# Design review: an antibody Fv against a DUF3263 protein

The target is a DUF3263 domain-containing protein from Micrococcales.

Target sequence: MRDDRANELTEQDRRILDFEQRAPVAVSRKEAAIRTEFGLTGPRYQQLLGWLIEKPGALAYAPMLVGRLLRLRDTRAEARSARSFGR

Starting Fv, numbered sequentially along each chain: VH: EVQLVQSGAEVKKPGESLKISCKGSGYPFFGSPTGWVRQMPGKGLEWMGMIRPLTDEIRYSPSFQGQVTISADKSITTAYLQWSSLKASDTAMYYCARMLSEFSHDQLAPWGQGTLVTVSS VL: DIVMTQTPLSSPVTLGQPASISCRSSQSLLNEFGDSILSWLQQRPGQPPRLLIYKASNRISGVPDRFSGSGAGTDFTLKISRVEAEDVGVYYCMQLDYIPYTFGGGTKVEIK

Here is the predicted structure of the unmutated complex.
Amino acid sequence: MRDDRANELTEQDRRILDFEQRAPVAVSRKEAAIRTEFGLTGPRYQQLLGWLIEKPGALAYAPMLVGRLLRLRDTRAEARSARSFGR
Amino acid sequence: EVQLVQSGAEVKKPGESLKISCKGSGYPFFGSPTGWVRQMPGKGLEWMGMIRPLTDEIRYSPSFQGQVTISADKSITTAYLQWSSLKASDTAMYYCARMLSEFSHDQLAPWGQGTLVTVSS
Amino acid sequence: DIVMTQTPLSSPVTLGQPASISCRSSQSLLNEFGDSILSWLQQRPGQPPRLLIYKASNRISGVPDRFSGSGAGTDFTLKISRVEAEDVGVYYCMQLDYIPYTFGGGTKVEIK
């Protein structure tokens, strides 16, 4: 039996996806809201979001958001060495 | 079962075209990058490029940019590597693999069995 | 492009003895989250490569615990604590931090 639990969304995962759909575009306002709602730093939130959007459950839950975020990641992968994303 | 299954060995002449395939199953193929890796006879591994089928984002190694085309068919969970005009120096084993990244969280990293391409006059 | 330098090129080892393989990158592979984005692959004779270790030290499920990865930034090591006959093959490090992804030149482990 394959263990599919690594692909399941937790309650926090859903909260993060819901937040991401409504979050302000301005970085400083978004980081403040992240701290308020999750108690997380911007970088830690981005790490968790990065793991989350790779889960199949995330694509099923918020297909437009996840598709957009993955496309954004893919277009920036080469530039990672030239730019530190979110830092 | 988690696997990548590649098309069979090819014997070609210089100047001919070729498209080889890599079919994924048992893991989230659409959302995962599939990479192509060349291994020339008796040599090490060289990353050629990758595609994320969901986004159609393709990245090439500079060494292979313009030399090959990477693509995918989402309807049959298949990635492709193709040449418009083969050279004898293209003789090699070609692997596809799921590329794990800094954001990878699962342990599913299959490699295909390889496709031997022989190009000779 | 990040150059990955592996040493030694060949590691003949007596059965049951340890093997140690070094990999050095031309640039740090450390990301903003504190992870080093380096993988170790094993290629047994006549077989495709298989992933052993990801993010420098995380062993893939099903890989024996005699394999361990260590290091961070630019210097990495793969150790096999007690080499078995099935461990014969070529080992590659691979960085997945910067495109193009690049491999080390490989280290052949063989039983002497």

All structures and changes in binding described here are computed predictions, not measurements.

## The CDR3 loops and neighboring sites

Design 1 combines heavy F103I with light I99V. Heavy Phe103 lies against target Gly50, Trp51 and Arg73, and light Ile99 against target Glu78. The pair is predicted to be deleterious, so the starting Fv remains the parent sequence. The variant cannot be placed reliably, but a branched isoleucine may cover the helix at target Gly50 less well than a flat ring.

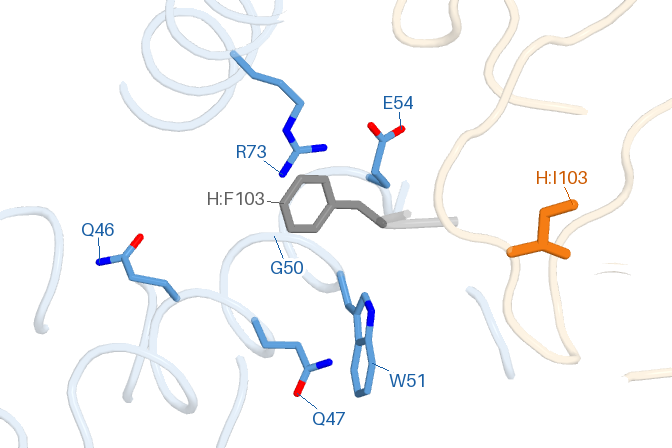
Heavy F103I overlaid on the parent complex near target Gly50, Trp51 and Arg73, with the old side chain gray, the new one orange and target residues blue. Throughout, dashed lines are the polar contacts of just the one model drawn; only those that persist from model to model count as bonds in the text.

Design 2 makes heavy E102Y, light L30F and light D97S. Heavy Glu102 grazes target Trp51, and neither light residue has a lasting contact. Predicted affinity is lower. With no dependable model of the variant, the contacts do not explain why.

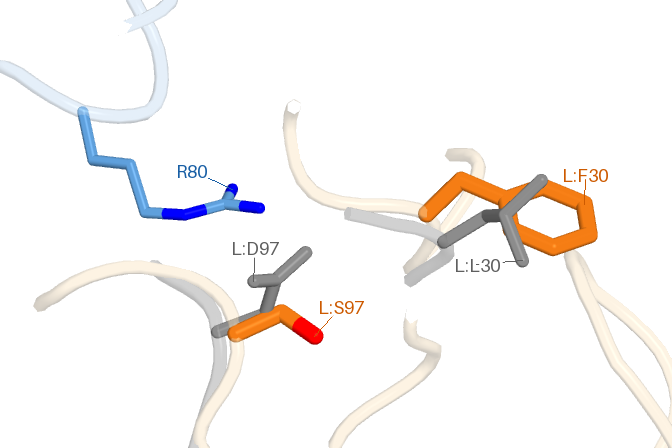
Light D97S and L30F overlaid on the parent complex, with target Arg80.

Design 3 pairs heavy T55D with light I99L. Heavy Thr55 touches target Leu70 and Arg71 and hydrogen-bonds to Asp74, while light Ile99 meets target Glu78. The replacements are predicted to be deleterious. The new geometry is uncertain, though a carboxylate beside target Asp74 could be repelled.

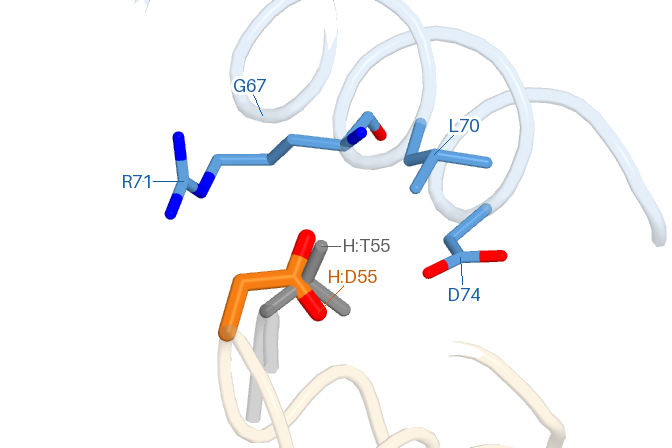
Heavy T55D overlaid on the parent complex near target Leu70, Arg71 and Asp74.

Design 4 carries heavy F30L, E57R and H105R. Beforehand, Phe30 has no stable partner, Glu57 rests against target Asp74, and His105 against target Trp51. Predicted affinity is much higher, and this becomes the parent sequence.

Heavy Arg57 keeps the contact with target Asp74 and adds a salt bridge to Glu78. Heavy Leu30 brushes target Leu59, and heavy Arg105 stays on target Trp51, although near the like charge of Arg44. The Fv shifts: heavy Ser101 gains a hydrogen bond to target Glu54 as heavy Arg52 loses its salt bridge there, and heavy Phe103 and Asp106 reach target Gln47 and Asn7, respectively. Exchanging an acid for a base beside two target carboxylates is a plausible source of the gain, but no replacement is tested alone.

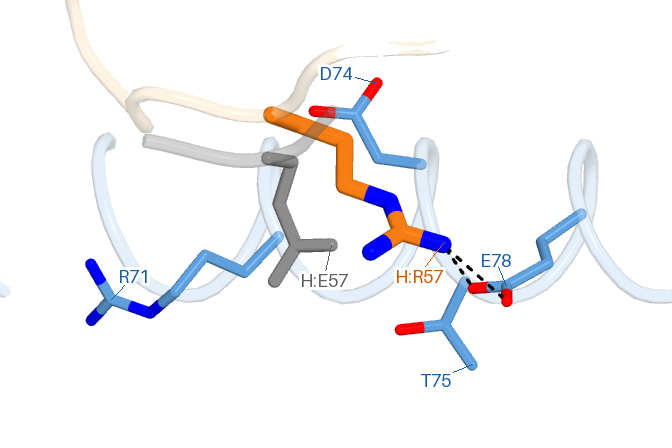
Heavy E57R with target Arg71, Asp74, Thr75 and Glu78.

## Heavy CDR1, CDR2 and the surrounding contacts

Design 5 changes one residue, heavy P28D, where the proline touches target Asn7 and Pro56. It is predicted to be strongly deleterious. No reliable arrangement emerges; aspartate may sacrifice both a nonpolar contact and the backbone restraint that proline gives the loop.

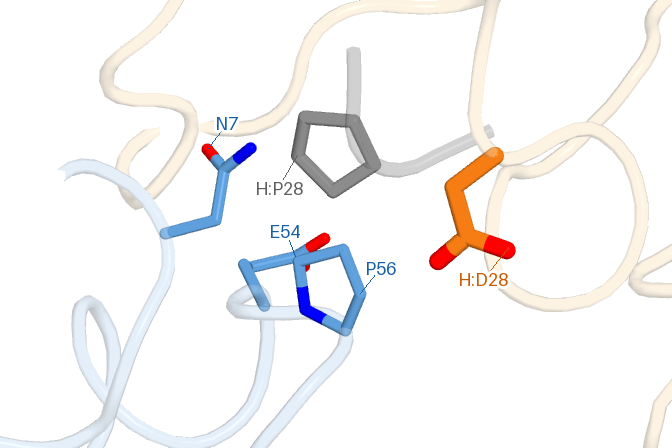
Heavy P28D with target Asn7, Glu54 and Pro56.

Design 6 brings together heavy T55S, heavy R98Y and light S61R. Heavy Thr55 still meets target Leu70, Arg71 and Asp74, heavy Arg98 forms a salt bridge with target Glu54, and light Ser61 hydrogen-bonds to the backbone of target Met1. Predicted affinity is far lower, and the new contacts are unresolved. Losing the arginine's charge or the threonine's methyl group could contribute, as could crowding at light position 61.

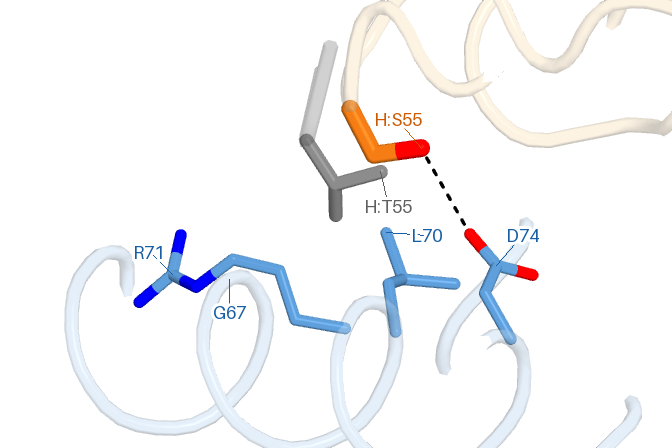
Heavy T55S with target Gly67, Leu70, Arg71 and Asp74.

In design 7, heavy L54R and light Y98W replace residues that touch target Leu59 and Arg80, respectively. The pair is predicted to be strongly deleterious. The complex is not modelled with confidence, but arginine seems a poor partner for target Leu59, and the larger tryptophan may not fit the tyrosine's space.

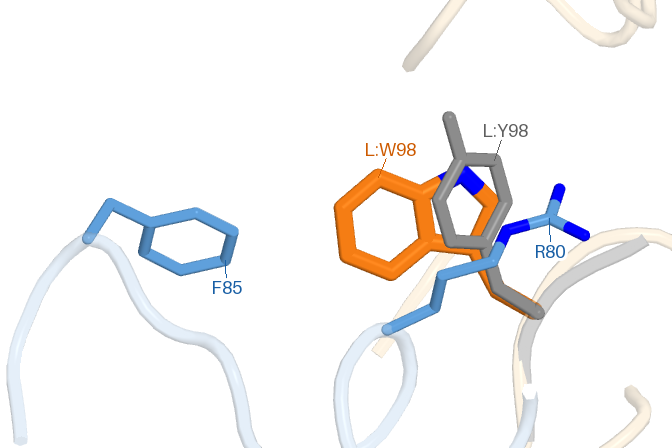
Light Y98W overlaid on the parent complex near target Arg80 and Phe85.

## Heavy CDR3, light CDR1 and the helix around target Gly50

Design 8 makes heavy F103Q and light F33S. Heavy Phe103 covers target Gln47, Gly50 and Arg73, and light Phe33 covers target Pro43 and Gln47. Predicted affinity is much lower. Neither new residue holds a contact, and the Fv moves. Heavy Pro28 trades target Pro56 for Glu54, heavy Ser32 and Gln107 pick up target Glu54 and Trp51, and heavy Thr55 loses target Arg71 and Asp74. One or both rings probably help seat the Fv on this helix.

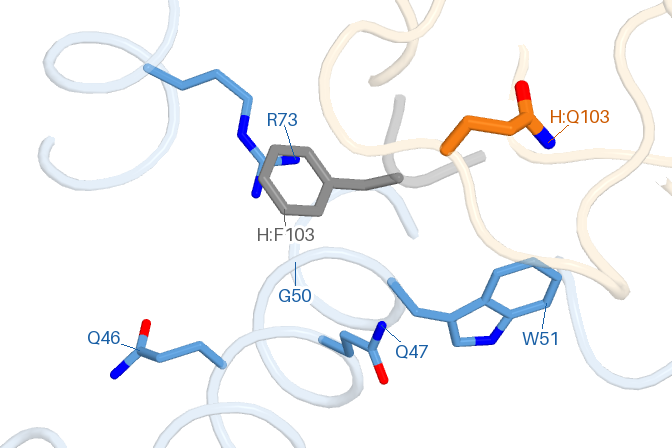
Heavy F103Q with target Gln47, Gly50, Trp51 and Arg73.

Design 9 introduces heavy F103E, Q107E and L108R. Phe103 has the same partners, while Gln107 skims target Arg2 and Leu108 skims target Asp4 and Asn7. The set is predicted to be strongly deleterious. Heavy Glu103 forms salt bridges with target Arg73 and Arg76 and a backbone hydrogen bond to Trp51, but the other two new residues have no lasting partners. The Fv shifts, separating heavy Arg52 and Thr55 from target Asp74 and breaking the bond from heavy Ser101 to target Glu54. The new salt bridges apparently cannot repay those losses.

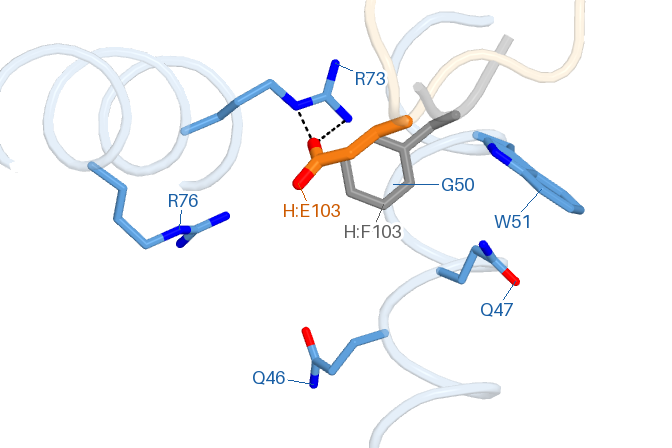
Heavy F103E with target Trp51, Arg73 and Arg76.

Design 10 couples heavy S101T with heavy F103S, altering the hydrogen-bond partner of target Glu54 and the ring over target Gly50. Predicted affinity is far lower. Its binding geometry is unsettled, but serine would cover little of the ring's footprint, and threonine's extra methyl might hinder the hydrogen bond.

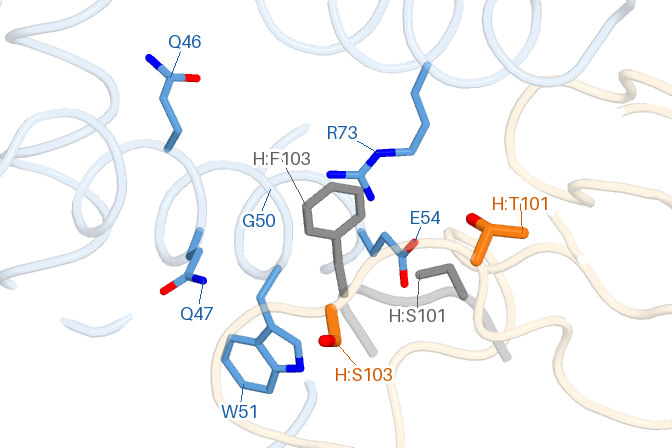
Heavy F103S and S101T with target Gln47, Gly50, Glu54 and Arg73.

Design 11 makes heavy R105K and D106I. Both old residues touch target Trp51; Arg105 also lies near target Arg44, and Asp106 hydrogen-bonds to target Asn7. The pair is predicted to be deleterious. Heavy Lys105 stays on the tryptophan, but Ile106 disengages. As the Fv shifts, light Tyr98 gains a hydrogen bond to target Arg80, while heavy Phe103 loses target Gln47 and light Ser61 loses target Met1. Isoleucine's lack of a polar group may account for part of the cost.

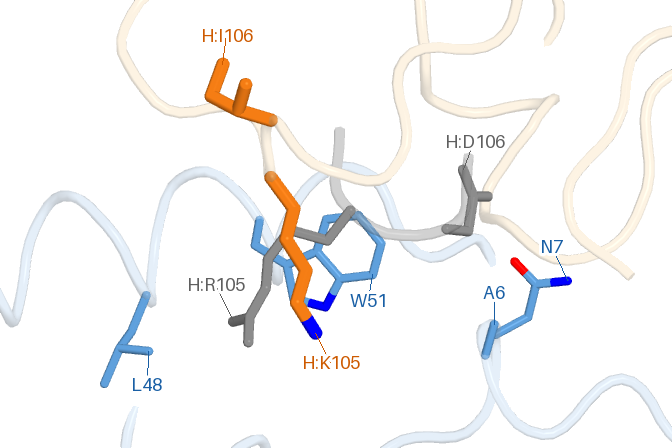
Heavy R105K and D106I with target Asn7, Leu48 and Trp51.

Design 12 combines heavy S101Y, light F33S and light P100Q. Heavy Ser101 bonds to target Glu54, light Phe33 meets target Pro43 and Gln47, and light Pro100 has no regular target contact. Predicted affinity is much lower. No clear placement results, leaving crowding by tyrosine, loss of the phenyl ring and a reshaped light CDR3 as possible causes.

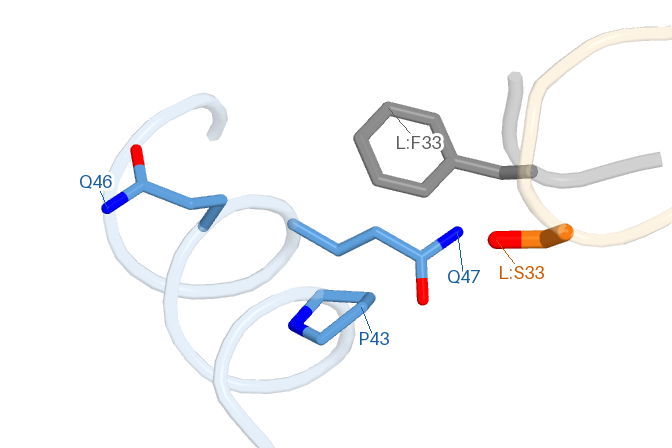
Light F33S overlaid on the parent complex near target Pro43, Gln46 and Gln47.

Design 13 carries heavy L54K, S101D and L108M. Leu54 touches target Leu59, Ser101 bonds to target Glu54, and Leu108 just reaches target Asp4 and Asn7. The combination is predicted to be strongly deleterious. Although the structure is uncertain, two mismatches are plausible: a charge against a leucine, and an acid facing another acid.

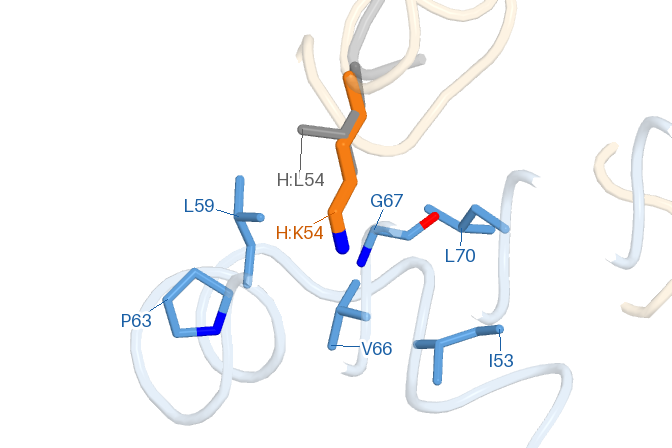
Heavy L54K overlaid on the parent complex near target Ile53, Leu59, Val66 and Leu70.

Design 14 makes only light F33N, at the ring over target Pro43 and Gln47. Predicted affinity is far lower. The new contacts cannot be assigned, but this single replacement shows that the position matters in the model, probably because a small amide cannot match a broad nonpolar face against proline.

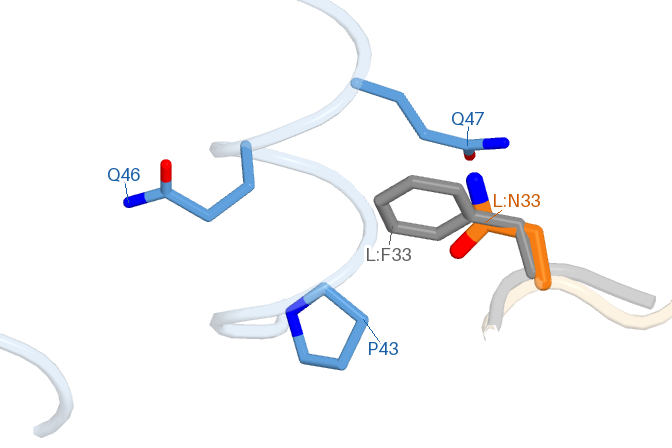
Light F33N overlaid on the parent complex near target Pro43, Gln46 and Gln47.

Design 15 joins heavy F103R, heavy R105W and light S61F. Heavy Phe103 meets target Gln47, Gly50 and Arg73, heavy Arg105 meets target Trp51, and light Ser61 bonds to the target Met1 backbone. Together the replacements are predicted to be strongly deleterious. There is no trustworthy model of the complex, though repulsion between heavy Arg103 and target Arg73, or the bulk of the new rings, could be responsible.

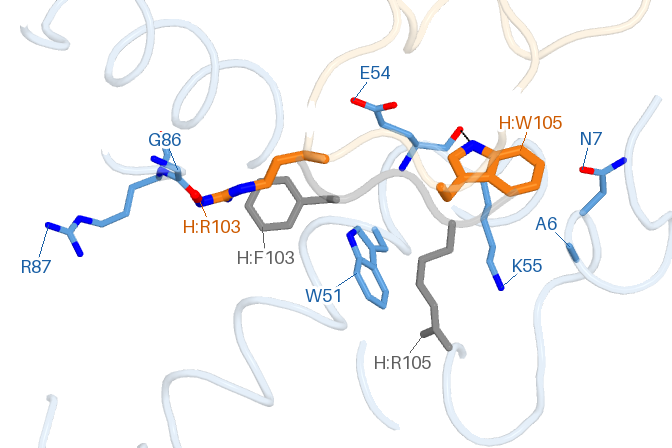
Heavy F103R and R105W with target Asn7, Trp51, Glu54 and Lys55.

## Light CDR3 and target Arg80

Design 16 has the single replacement light D97W. In the parent sequence, Asp97 holds target Arg80 through a salt bridge and a backbone hydrogen bond. The replacement is predicted to be strongly beneficial and is carried forward.

Light Trp97 retains the backbone bond and lies against target Arg80, and light Ile2 gains contact with target Phe85. Heavy Arg52 loses its packing with target Asp74, and the hydrogen bonds from heavy Thr55 to target Asp74 and light Ser61 to target Met1 disappear. An indole offers arginine a broad surface and possibly a cation–π interaction, which may be worth more here than the salt bridge.

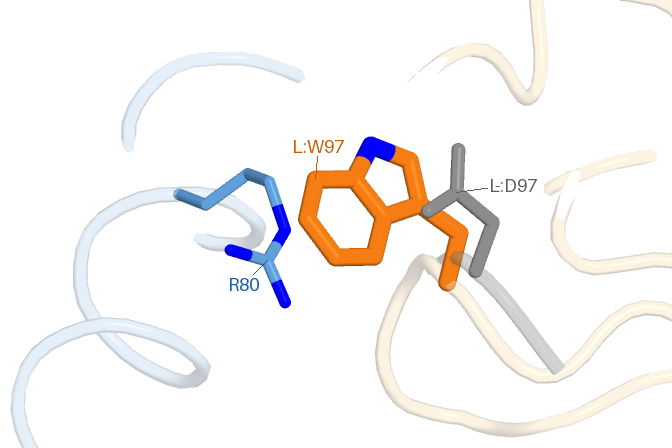
Light D97W with target Arg80.

Design 17 makes heavy F103S, light W97K and light I99H. Heavy Phe103 covers target Gln47, Gly50 and Arg73, light Trp97 covers target Arg80, and the light Ile99 backbone bonds to target Ser81. Predicted affinity is much lower. Both light positions keep their backbone bonds, but Lys97 lacks the packing against target Arg80, and heavy Ser103 reaches only target Gly50 and Trp51. Lost aromatic surface is a likely cause, perhaps compounded by lysine's charge near arginine.

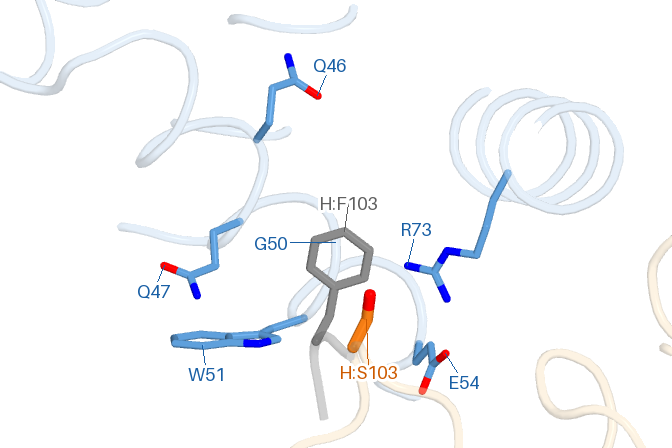
Heavy F103S with target Gln47, Gly50, Trp51 and Arg73.

## Heavy CDR1 and the base of heavy CDR3

Design 18 pairs heavy G31V with heavy L108E. Gly31 only brushes target Leu70, and Leu108 now has no persistent contact. Predicted affinity is higher, and both replacements are kept. Heavy Val31 fits against target Glu54 and Leu70, and heavy Glu108 meets target Arg2. Heavy Leu30 settles onto target Leu59 and heavy Ser101 adds a hydrogen bond to target Arg73, while heavy Arg98 loses its salt bridge to target Glu54. Valine may fill space that glycine leaves empty, and glutamate may suit the nearby arginine, but their contributions cannot be separated.

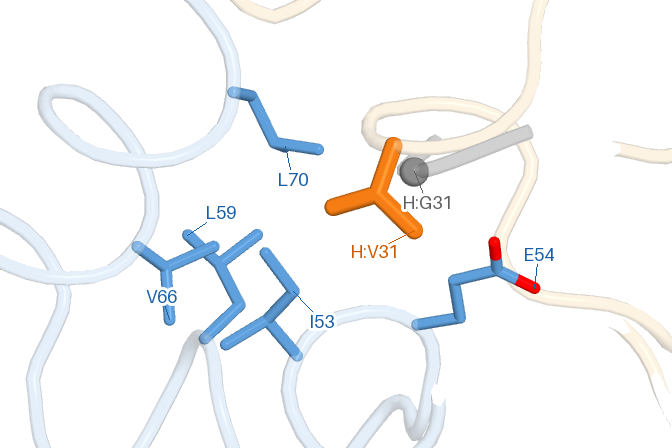
Heavy G31V with target Glu54, Leu59 and Leu70.

## The whole interface

Design 18 ranks best overall, with much higher predicted affinity than the starting Fv. It carries heavy F30L, G31V, E57R, H105R and L108E, plus light D97W.

Final Fv: VH: EVQLVQSGAEVKKPGESLKISCKGSGYPFLVSPTGWVRQMPGKGLEWMGMIRPLTDRIRYSPSFQGQVTISADKSITTAYLQWSSLKASDTAMYYCARMLSEFSRDQEAPWGQGTLVTVSS VL: DIVMTQTPLSSPVTLGQPASISCRSSQSLLNEFGDSILSWLQQRPGQPPRLLIYKASNRISGVPDRFSGSGAGTDFTLKISRVEAEDVGVYYCMQLWYIPYTFGGGTKVEIK

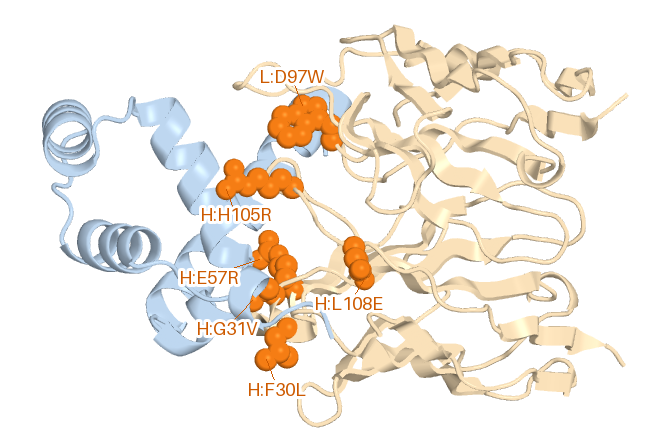
The final complex, with the target pale blue, the Fv pale orange and side chains that differ from the start as orange spheres.

The predictions most clearly favor three residues tested by single replacements: light Trp97 against target Arg80, light Phe33 over target Pro43 and Gln47, and heavy Pro28 against target Pro56. They also favor the ring of heavy Phe103 across target Gln47, Gly50 and Arg73, although every replacement there comes with other changes.

On the less direct evidence of combined replacements, the target patch at Leu59 and Leu70 suits aliphatic side chains at heavy positions 30, 31 and 54. Target Asp74 and Glu78 suit positive charge, supplied by heavy Arg52, Arg57 and Arg59. A small hydroxyl at heavy position 101 serves target Glu54 and Arg73.

The predictions argue against shrinking the aromatic contacts, placing a positive charge against target Leu59, or facing target Glu54 or Asp74 with an acid. Beside target Arg73 and Arg80, they favor designs with aromatic rings over those with carboxylates, even when the carboxylates form salt bridges.